# Antibody substitutions against an octopus glutamic acid-rich protein

The target is the octopus protein Domain-binding glutamic acid-rich 3, or possibly one domain of it.

Target sequence: MPVILYSTSVSGCRATKKKIESIKTVLNSKNIEFTEIDISKDVEDKNKMRSLCGNEAALPPQLFNEEEYLGDYDLFYEAVEAQDVKKFLKLE

The site combines a loop, Ser9 to Cys13, with a helical stretch carrying Arg14, Lys17 and Lys18. Beside these lie Ile39 to Val43, Lys46 and Leu59.

Starting antibody Fv: VH: EVQLVESGGGLVQPGGSLRLSCAASGFNFGDYEIHWVRQAPGKGLEWVAYIDPDDGYTSYADSVKGRFTISADTSKNTAYLQMNSLRAEDTAVYYCARDSPEYEGVLAYWGQGTLVTVSS VL: DIQMTQSPSSLSASVGDRVTITCRASQSIDYYLAWYQQKPGKAPKLLIYSTTSLLSGVPSRFSGSRSGTDFTLTISSLQPEDFATYYCQQVSEDGDIFTFGQGTKVEIK

This is the structural model for those sequences.
Amino acid sequence: MPVILYSTSVSGCRATKKKIESIKTVLNSKNIEFTEIDISKDVEDKNKMRSLCGNEAALPPQLFNEEEYLGDYDLFYEAVEAQDVKKFLKLE
Amino acid sequence: EVQLVESGGGLVQPGGSLRLSCAASGFNFGDYEIHWVRQAPGKGLEWVAYIDPDDGYTSYADSVKGRFTISADTSKNTAYLQMNSLRAEDTAVYYCARDSPEYEGVLAYWGQGTLVTVSS
Amino acid sequence: DIQMTQSPSSLSASVGDRVTITCRASQSIDYYLAWYQQKPGKAPKLLIYSTTSLLSGVPSRFSGSRSGTDFTLTISSLQPEDFATYYCQQVSEDGDIFTFGQGTKVEIK
Repeated sequence: MPVILYSTSVSGCRATKKKIESIKTVLNSKNIEFTEIDISKDVEDKNKMRSLCGNEAALPPQLFNEEEYLGDYDLFYEAVEAQDVKKFLKLE
Repeated sequence: EVQLVESGGGLVQPGGSLRLSCAASGFNFGDYEIHWVRQAPGKGLEWVAYIDPDDGYTSYADSVKGRFTISADTSKNTAYLQMNSLRAEDTAVYYCARDSPEYEGVLAYWGQGTLVTVSS
Repeated sequence: DIQMTQSPSSLSASVGDRVTITCRASQSIDYYLAWYQQKPGKAPKLLIYSTTSLLSGVPSRFSGSRSGTDFTLTISSLQPEDFATYYCQQVSEDGDIFTFGQGTKVEIK
């Protein structure tokens, strides 16, 4: 599955949890398969997410097609509003 | 600059009530959880409760459920802790604290604390 | 609920000593454990997040590590400003419940 969602299950910030669940809800409603990588389980997954984003301060959620960085929650939701989700995910 | 200022502490009899305030500044109040953490004299830290001011979601420690209510007024950038049915074991310095999404699962910013004494 | 058992409850040490403080979780927890320093009459100060990550401005003599359910704060060479009480803290998997260890007081020998 080429779509990858970097997430976290452990956060003191509910805004982060809400963004993650919003993305998952949209992907599921459109029947888009994805791999979820929970950075709370392994610090090396957090480091990889930040390295691939090119931003050492990057926070989940982050979306990728394999190792190609696609964007964060804000960019994803712009694609939702434009009805371009599959194009944003590089599935078209 | 993030600031949290607690107020409303004082002396109260067992069974009484008291309301604490946490005035927040230097950040967008609705974007962060506001927590209360208490410390009895000579004792350790005990987490009490938090509120998400954005949607009003709350969580409480078992030791205070049913007696304490946390709330927020976004127009005043202030969180409150309403403490009812107070007991001697509630005697503590009460700190207000804010989470930080940058440092997952931690309380990065703290106020100076306000003392609550429950004594007959 | 997960209990955090911190040891020792207090210790005496001299400037320059290596100091080790342990927090044990009653069951396996995720990687996100924090360490705080508290001086008398002051609010706690965050030192370490995510088990091993130092907050900006925290001296490199502080380090965190994990072995199974045991989490360790180490001060490699104790300084006069390090005499304080230290707390570990975890958060439940759903993010709802926060738990502190009982604290470890580090005193001048």

H: and L: mark the binder's heavy and light chains, and unprefixed residues belong to the target. Numbering runs sequentially along each chain, without a standard antibody scheme. Each trial modifies the parent sequence, meaning the best design so far. All structures and binding outcomes here are predictions, with no experiment behind them.

1. H:Glu104→Arg reverses the charge of a CDR-H3 residue that forms a salt bridge with Lys46. The predicted effect on binding: a large impairment. The model cannot place the binder with confidence, plausibly because an attraction to the lysine has become a repulsion.

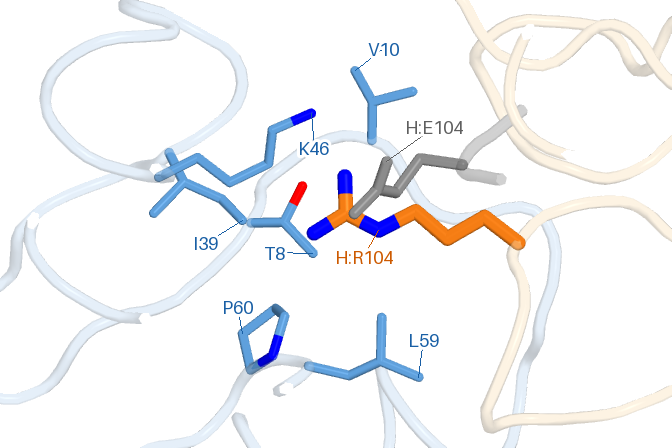
H:Glu104→Arg near Lys46 and Leu59, with the old side chain gray, the new one orange and target residues blue. The close-ups each come from a single predicted structure, whose polar contacts are dashed; the text counts only contacts that most of the models share.

2. Consider H:Asp52→Glu / H:Asp55→Ser / H:Tyr57→Trp. Both aspartates pair with Arg14 and Lys18, and the tyrosine lies against Arg14. Relative to the parent sequence, predicted affinity is sharply lowered. No reliable pose emerges. Removing one charge and enlarging two neighbors may spoil the fit around Arg14.

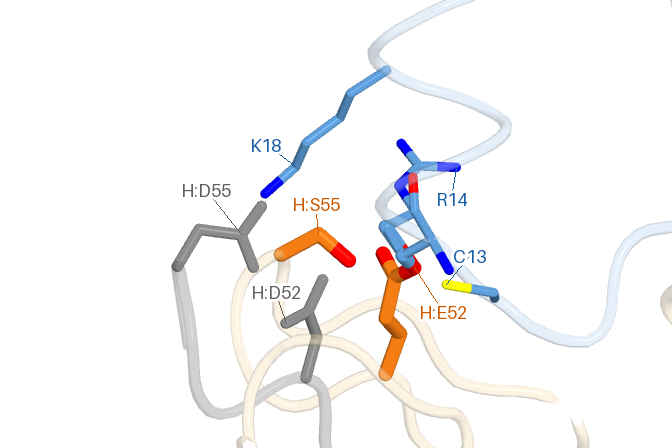
H:Asp52→Glu / H:Asp55→Ser beside Cys13, Arg14 and Lys18.

3. H:Asp52→Gly / H:Asp54→Leu / L:Tyr32→Leu replaces two acids that bridge to Lys18, the first also to Arg14, and a ring resting on Val10 and Ser40. The model expects diminished binding, and the pose is uncertain. The lost charges are likely suspects, though the three effects cannot be separated.

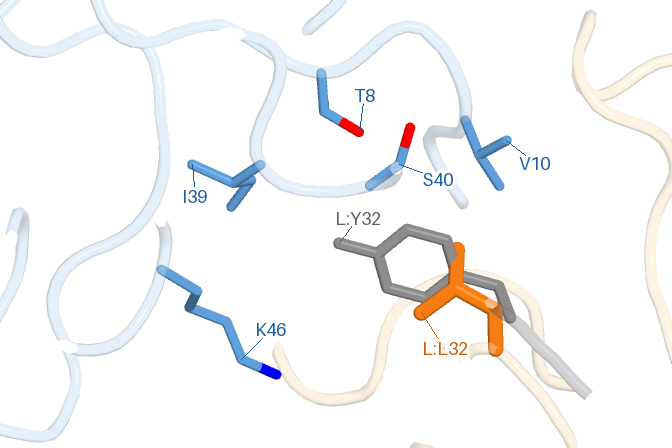
L:Tyr32→Leu among Thr8, Val10 and Ser40.

4. L:Tyr32→Phe / L:Gly95→Tyr alters that same ring and a glycine that grazes Ser11 and Lys17. The prediction: a probable wash. The binder shifts, setting the phenylalanine against Val10, Ser11 and Gly12, while the new tyrosine finds no lasting partner. Gains such as a salt bridge from H:Glu104 to Arg50 may offset the lost hydrogen bond between L:Asp94 and Lys17.

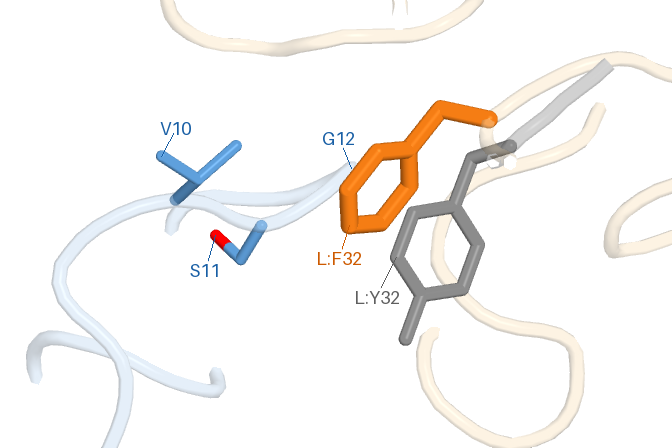
L:Tyr32→Phe by Val10, Ser11 and Gly12, with the old binder overlaid on the new pose.

5. Take H:Glu33→Ser / H:Asp99→Ser / L:Glu93→Val. The heavy-chain acids hydrogen-bond to the backbone of Arg14 and Cys13 respectively, while L:Glu93 only brushes Ser9, Val10 and Lys41. Predicted affinity is lowered, and the binder's placement becomes unclear. Serines may be too short to keep those backbone bonds, and losing three acids probably suits this basic site poorly.

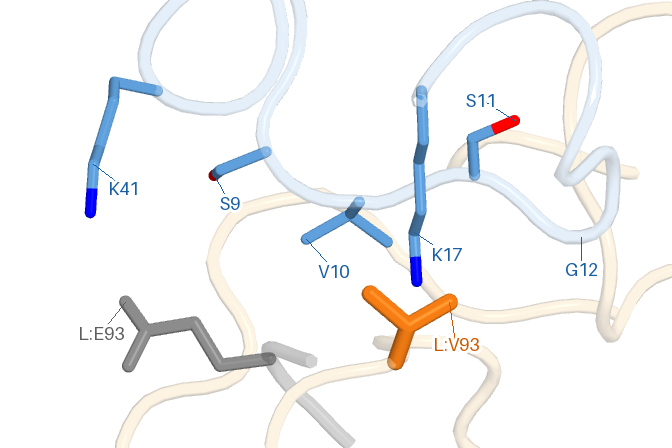
L:Glu93→Val near Ser9, Val10 and Lys41, with the variant overlaid on the parent's pose.

6. H:Asp99→Glu lengthens a side chain that sits against Gly12 and bonds to the Cys13 backbone. The model expects much weaker binding and finds no dependable pose. Since the charge is unchanged, one extra methylene seems enough to misplace the carboxylate against the loop.

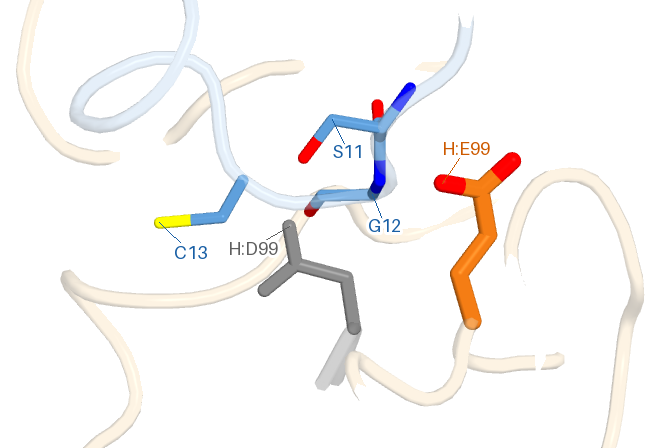
H:Asp99→Glu facing Ser11, Gly12 and Cys13.

7. H:Pro101→Gln / H:Ala108→Leu changes a proline lying on Cys13 and an alanine with no steady hold on the target. The forecast for binding: little change. The glutamine leans on Ala15 instead, H:Glu104 gains a hydrogen bond to Thr16, and the leucine remains unengaged. This looks like an even trade of contacts.

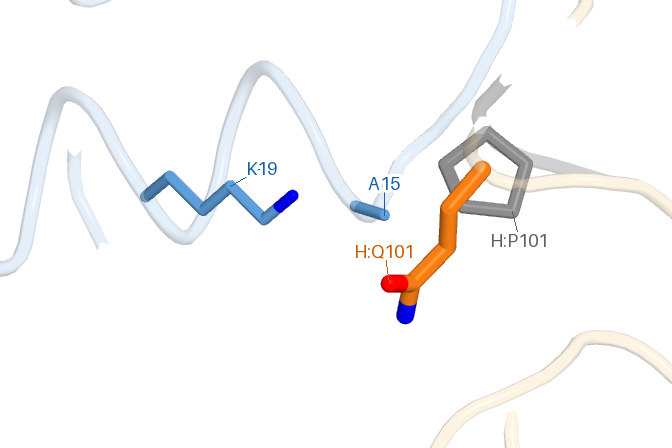
H:Pro101→Gln near Ala15 and Lys19, with the old binder overlaid on the new pose.

8. Consider H:Asp55→Ser / L:Glu93→Arg / L:Phe98→His. The aspartate bridges to Arg14 and Lys18, while the other two lightly touch the Ser9 to Gly12 loop, L:Glu93 also skimming Lys41. Predicted affinity falls steeply, with no trustworthy pose. Making the binder more positive against a positive surface is a likely cause.

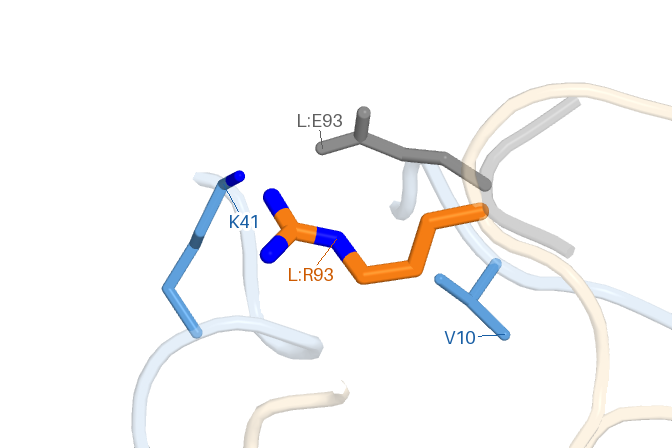
L:Glu93→Arg near Val10 and Lys41, with the variant overlaid on the parent's pose.

9. H:Glu33→Asp / H:Asp99→Asn / H:Gly105→Ala changes the residues bonded to the Arg14 and Cys13 backbones, plus a glycine just reaching Ser11 and Gly12. The model expects improved binding, and this becomes the parent sequence. H:Asp33 keeps the Arg14 backbone bond, H:Asn99 bonds to the Gly12 backbone, and the alanine only grazes Gly12. Compact polar groups may fit this loop well, but no single substitution can take the credit.

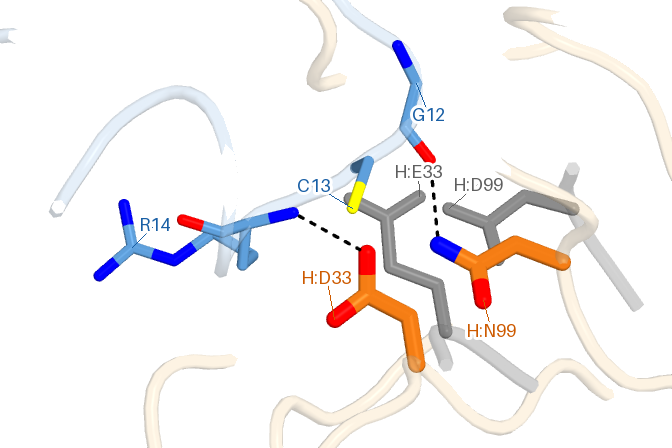
H:Glu33→Asp / H:Asp99→Asn along Gly12, Cys13 and Arg14.

10. H:Asp33→Leu / L:Tyr32→Met replaces the aspartate holding Arg14 and the tyrosine covering Val10 and Ser40. The predicted result: a severe impairment, with the pose unresolved. A leucine side chain cannot hydrogen-bond to the Arg14 backbone, which may explain the loss, although the methionine could contribute.

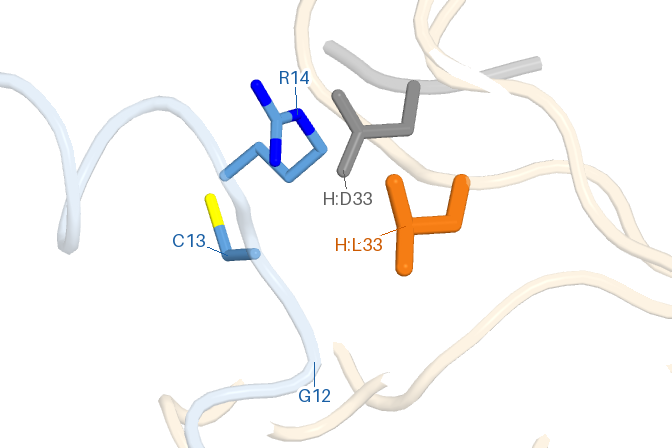
H:Asp33→Leu beside Gly12, Cys13 and Arg14.

11. Now take H:Asp52→Gly alone, removing a side chain that presses on Arg14 and pairs with both Arg14 and Lys18. Predicted affinity is greatly lowered. The glycine hardly reaches Arg14, and H:Tyr50 loses its contact there too. H:Asp55 settles against Lys18 but apparently cannot compensate. H:Asp52 seems to supply charge and also organize the pocket around the arginine.

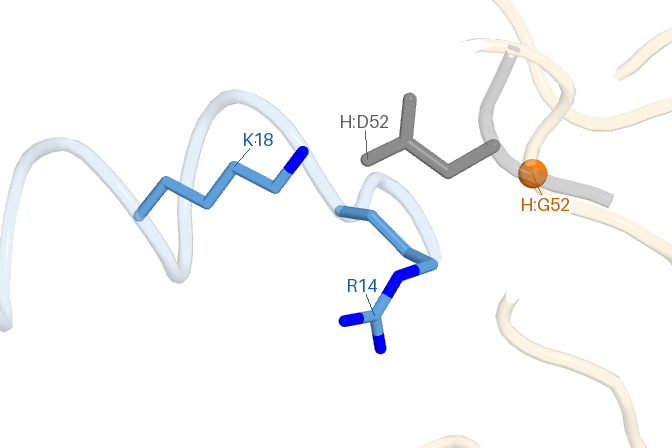
H:Asp52→Gly opposite Arg14 and Lys18.

12. H:Asp52→Trp / H:Tyr57→Gln / L:Phe98→Leu changes two residues flanking Arg14 and a ring now resting on Gly12. The model expects greatly diminished binding and settles on no clear pose. After the previous trial, losing H:Asp52 could be explanation enough, and tryptophan may add crowding.

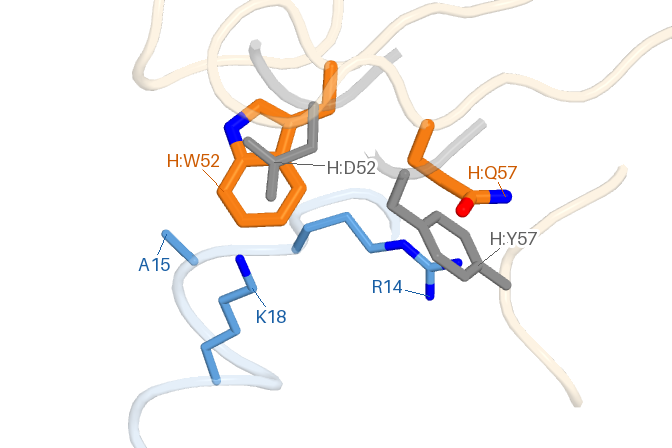
H:Asp52→Trp / H:Tyr57→Gln around Arg14, Ala15 and Lys18.

13. L:Asp30→Ser swaps out a CDR-L1 acid that lies against Ser40 without a salt bridge. The predicted effect on binding: a large improvement, making this the parent sequence. The serine hydrogen-bonds to the Ser40 backbone and touches Val10, which L:Glu93 releases. A small hydroxyl, able to donate a hydrogen bond, probably suits this spot better than an unpaired charge.

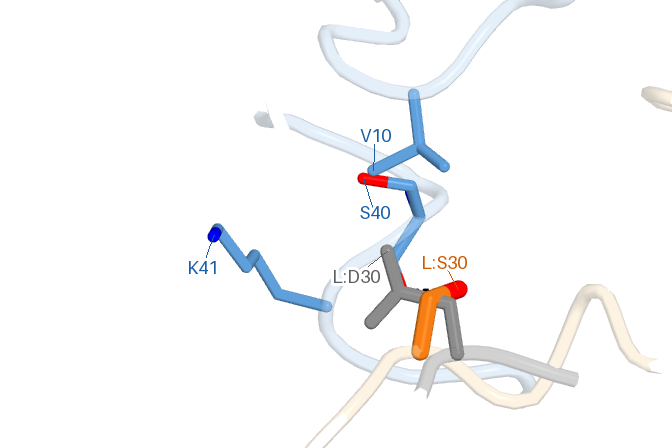
L:Asp30→Ser near Val10, Ser40 and Lys41.

14. Consider H:Asn99→Tyr / L:Tyr32→Arg. The asparagine bonds to the Gly12 backbone, and the tyrosine bonds to Thr8 while covering Val10 and Ser40. Predicted affinity drops sharply. H:Tyr99 keeps the backbone bond and adds packing, but L:Arg32 retains only Val10. L:Ser50 gains a bond to Lys46, while H:Asp33, L:Ser30 and L:Tyr31 all lose contacts. Bulk at one position or positive charge at the other may unseat these neighbors.

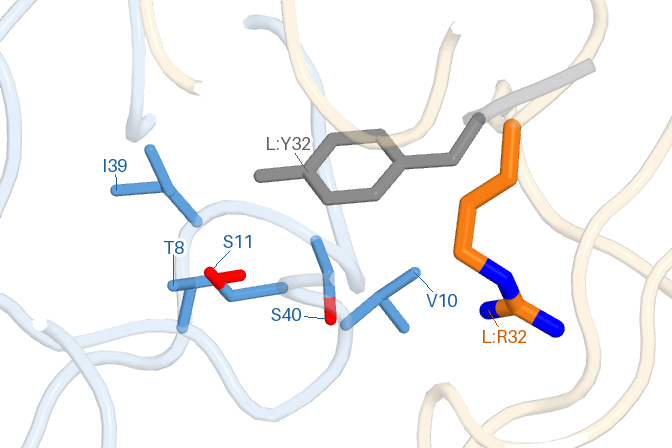
L:Tyr32→Arg among Thr8, Val10 and Ser40.

15. H:Asp33→Tyr puts a ring in place of the small acid bonded to the Arg14 backbone. The model expects far weaker binding. The tyrosine preserves that bond and spreads across Gly12, Cys13 and Arg14, yet H:Tyr50 comes off Arg14 and L:Ser30 off Val10. Its extra contacts apparently cannot make up for the lost charge and disturbed fit.

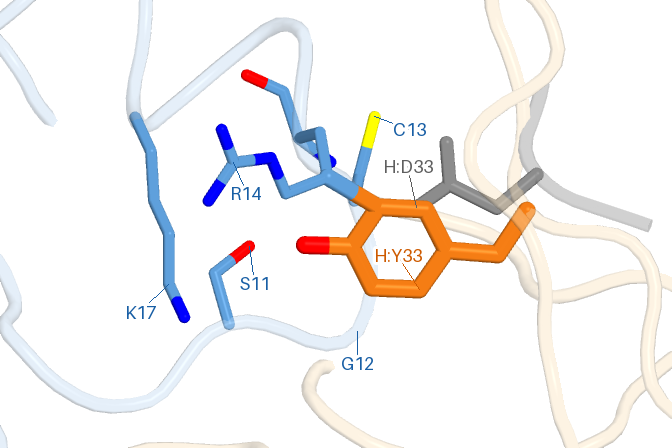
H:Asp33→Tyr against Gly12, Cys13 and Arg14.

16. H:Tyr57→Phe removes the hydroxyl from a ring packed on Arg14. The prediction: essentially a wash. Phenylalanine keeps the contact, suggesting that the hydroxyl is dispensable. Elsewhere, H:Ala105 gains a backbone bond to Ser11, while the light chain loses some packing on Val10 and Lys46.

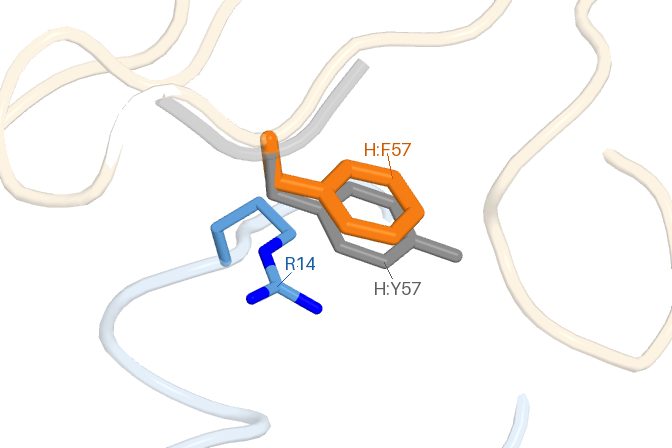
H:Tyr57→Phe alongside Arg14.

17. Take L:Tyr32→Leu / L:Phe98→Trp. The tyrosine contacts Thr8, Val10 and Ser40, and the phenylalanine rests on Gly12. Predicted affinity is raised, and both substitutions enter the parent sequence. Leucine gives up the Thr8 bond but still covers Val10 and Ser40, and tryptophan stays on Gly12. H:Glu104 now meets Leu59 and H:Ala105 bonds to Ser11, so the pair may let CDR-H3 seat more closely. The same leucine appeared in trial 3, whose loss now looks more likely to stem from the missing acids.

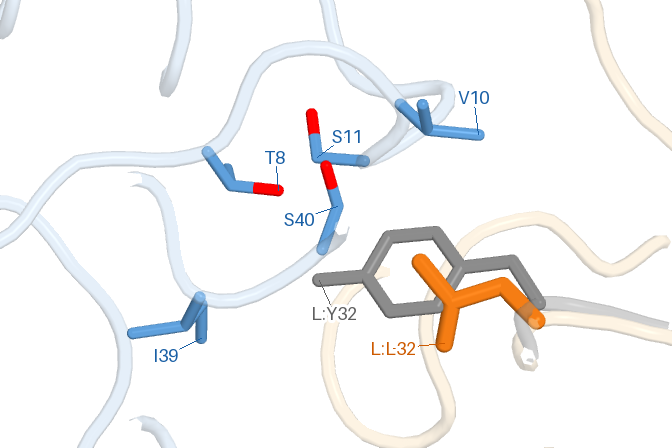
L:Tyr32→Leu near Thr8, Val10 and Ser40.

18. H:Asp54→Glu / H:Ala105→Pro / L:Ser30→Asn alters a salt bridge to Lys18 and hydrogen bonds to the Ser11 and Ser40 backbones. The model expects diminished binding. Glutamate keeps its bridge, but both backbone bonds disappear, and H:Glu104 leaves Lys46 and Leu59 for Ser11 and Gly12. Proline has no backbone NH to donate, and asparagine may fit poorly where serine sat, so either could be responsible.

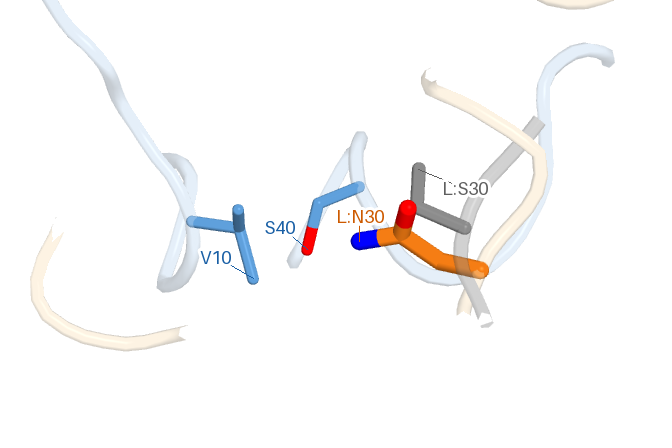
L:Ser30→Asn beside Val10 and Ser40.

The best design comes from trial 17 and carries H:Glu33→Asp / H:Asp99→Asn / H:Gly105→Ala / L:Asp30→Ser / L:Tyr32→Leu / L:Phe98→Trp. Its interface is modelled with confidence, and its predicted binding is far better than that of the starting design.

Final sequence: VH: EVQLVESGGGLVQPGGSLRLSCAASGFNFGDYDIHWVRQAPGKGLEWVAYIDPDDGYTSYADSVKGRFTISADTSKNTAYLQMNSLRAEDTAVYYCARNSPEYEAVLAYWGQGTLVTVSS VL: DIQMTQSPSSLSASVGDRVTITCRASQSISYLLAWYQQKPGKAPKLLIYSTTSLLSGVPSRFSGSRSGTDFTLTISSLQPEDFATYYCQQVSEDGDIWTFGQGTKVEIK

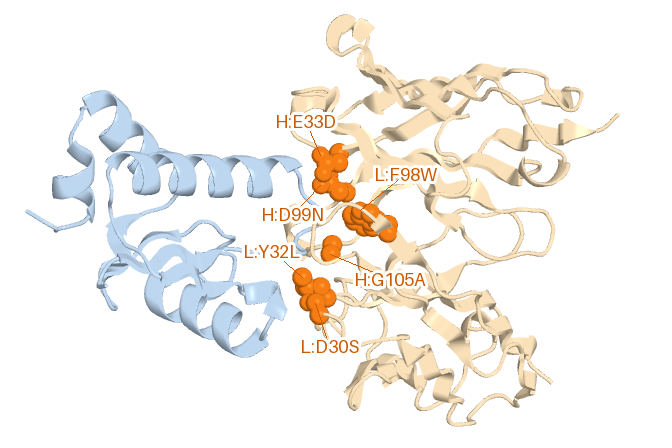
The final complex, with the target pale blue, the binder pale orange and side chains that differ from the start as orange spheres.

The predictions favor acids facing this target's basic residues: H:Asp52, H:Asp54 and H:Asp55 at Arg14 and Lys18, and H:Glu104 at Lys46. Rings at H:50 and H:57 support Arg14, with either tyrosine or phenylalanine serving at H:57.

Along the target's exposed backbone, they favor compact hydrogen-bonding residues: H:Asp33 at Arg14, H:Asn99 at Gly12 and especially L:Ser30 at Ser40. H:Ala105 adds a main-chain bond to Ser11. Packing comes from L:Tyr31 across Ile39 to Lys46, and from L:Leu32 on Val10 and L:Trp98 on Gly12, a pair whose benefit is seen only together.

The changes to avoid, on these predictions, are removing H:Asp52, placing positive charge opposite Lys46, putting bulky or greasy side chains at H:33, lengthening the side chain at H:99, and leaving an unpaired acid at L:30.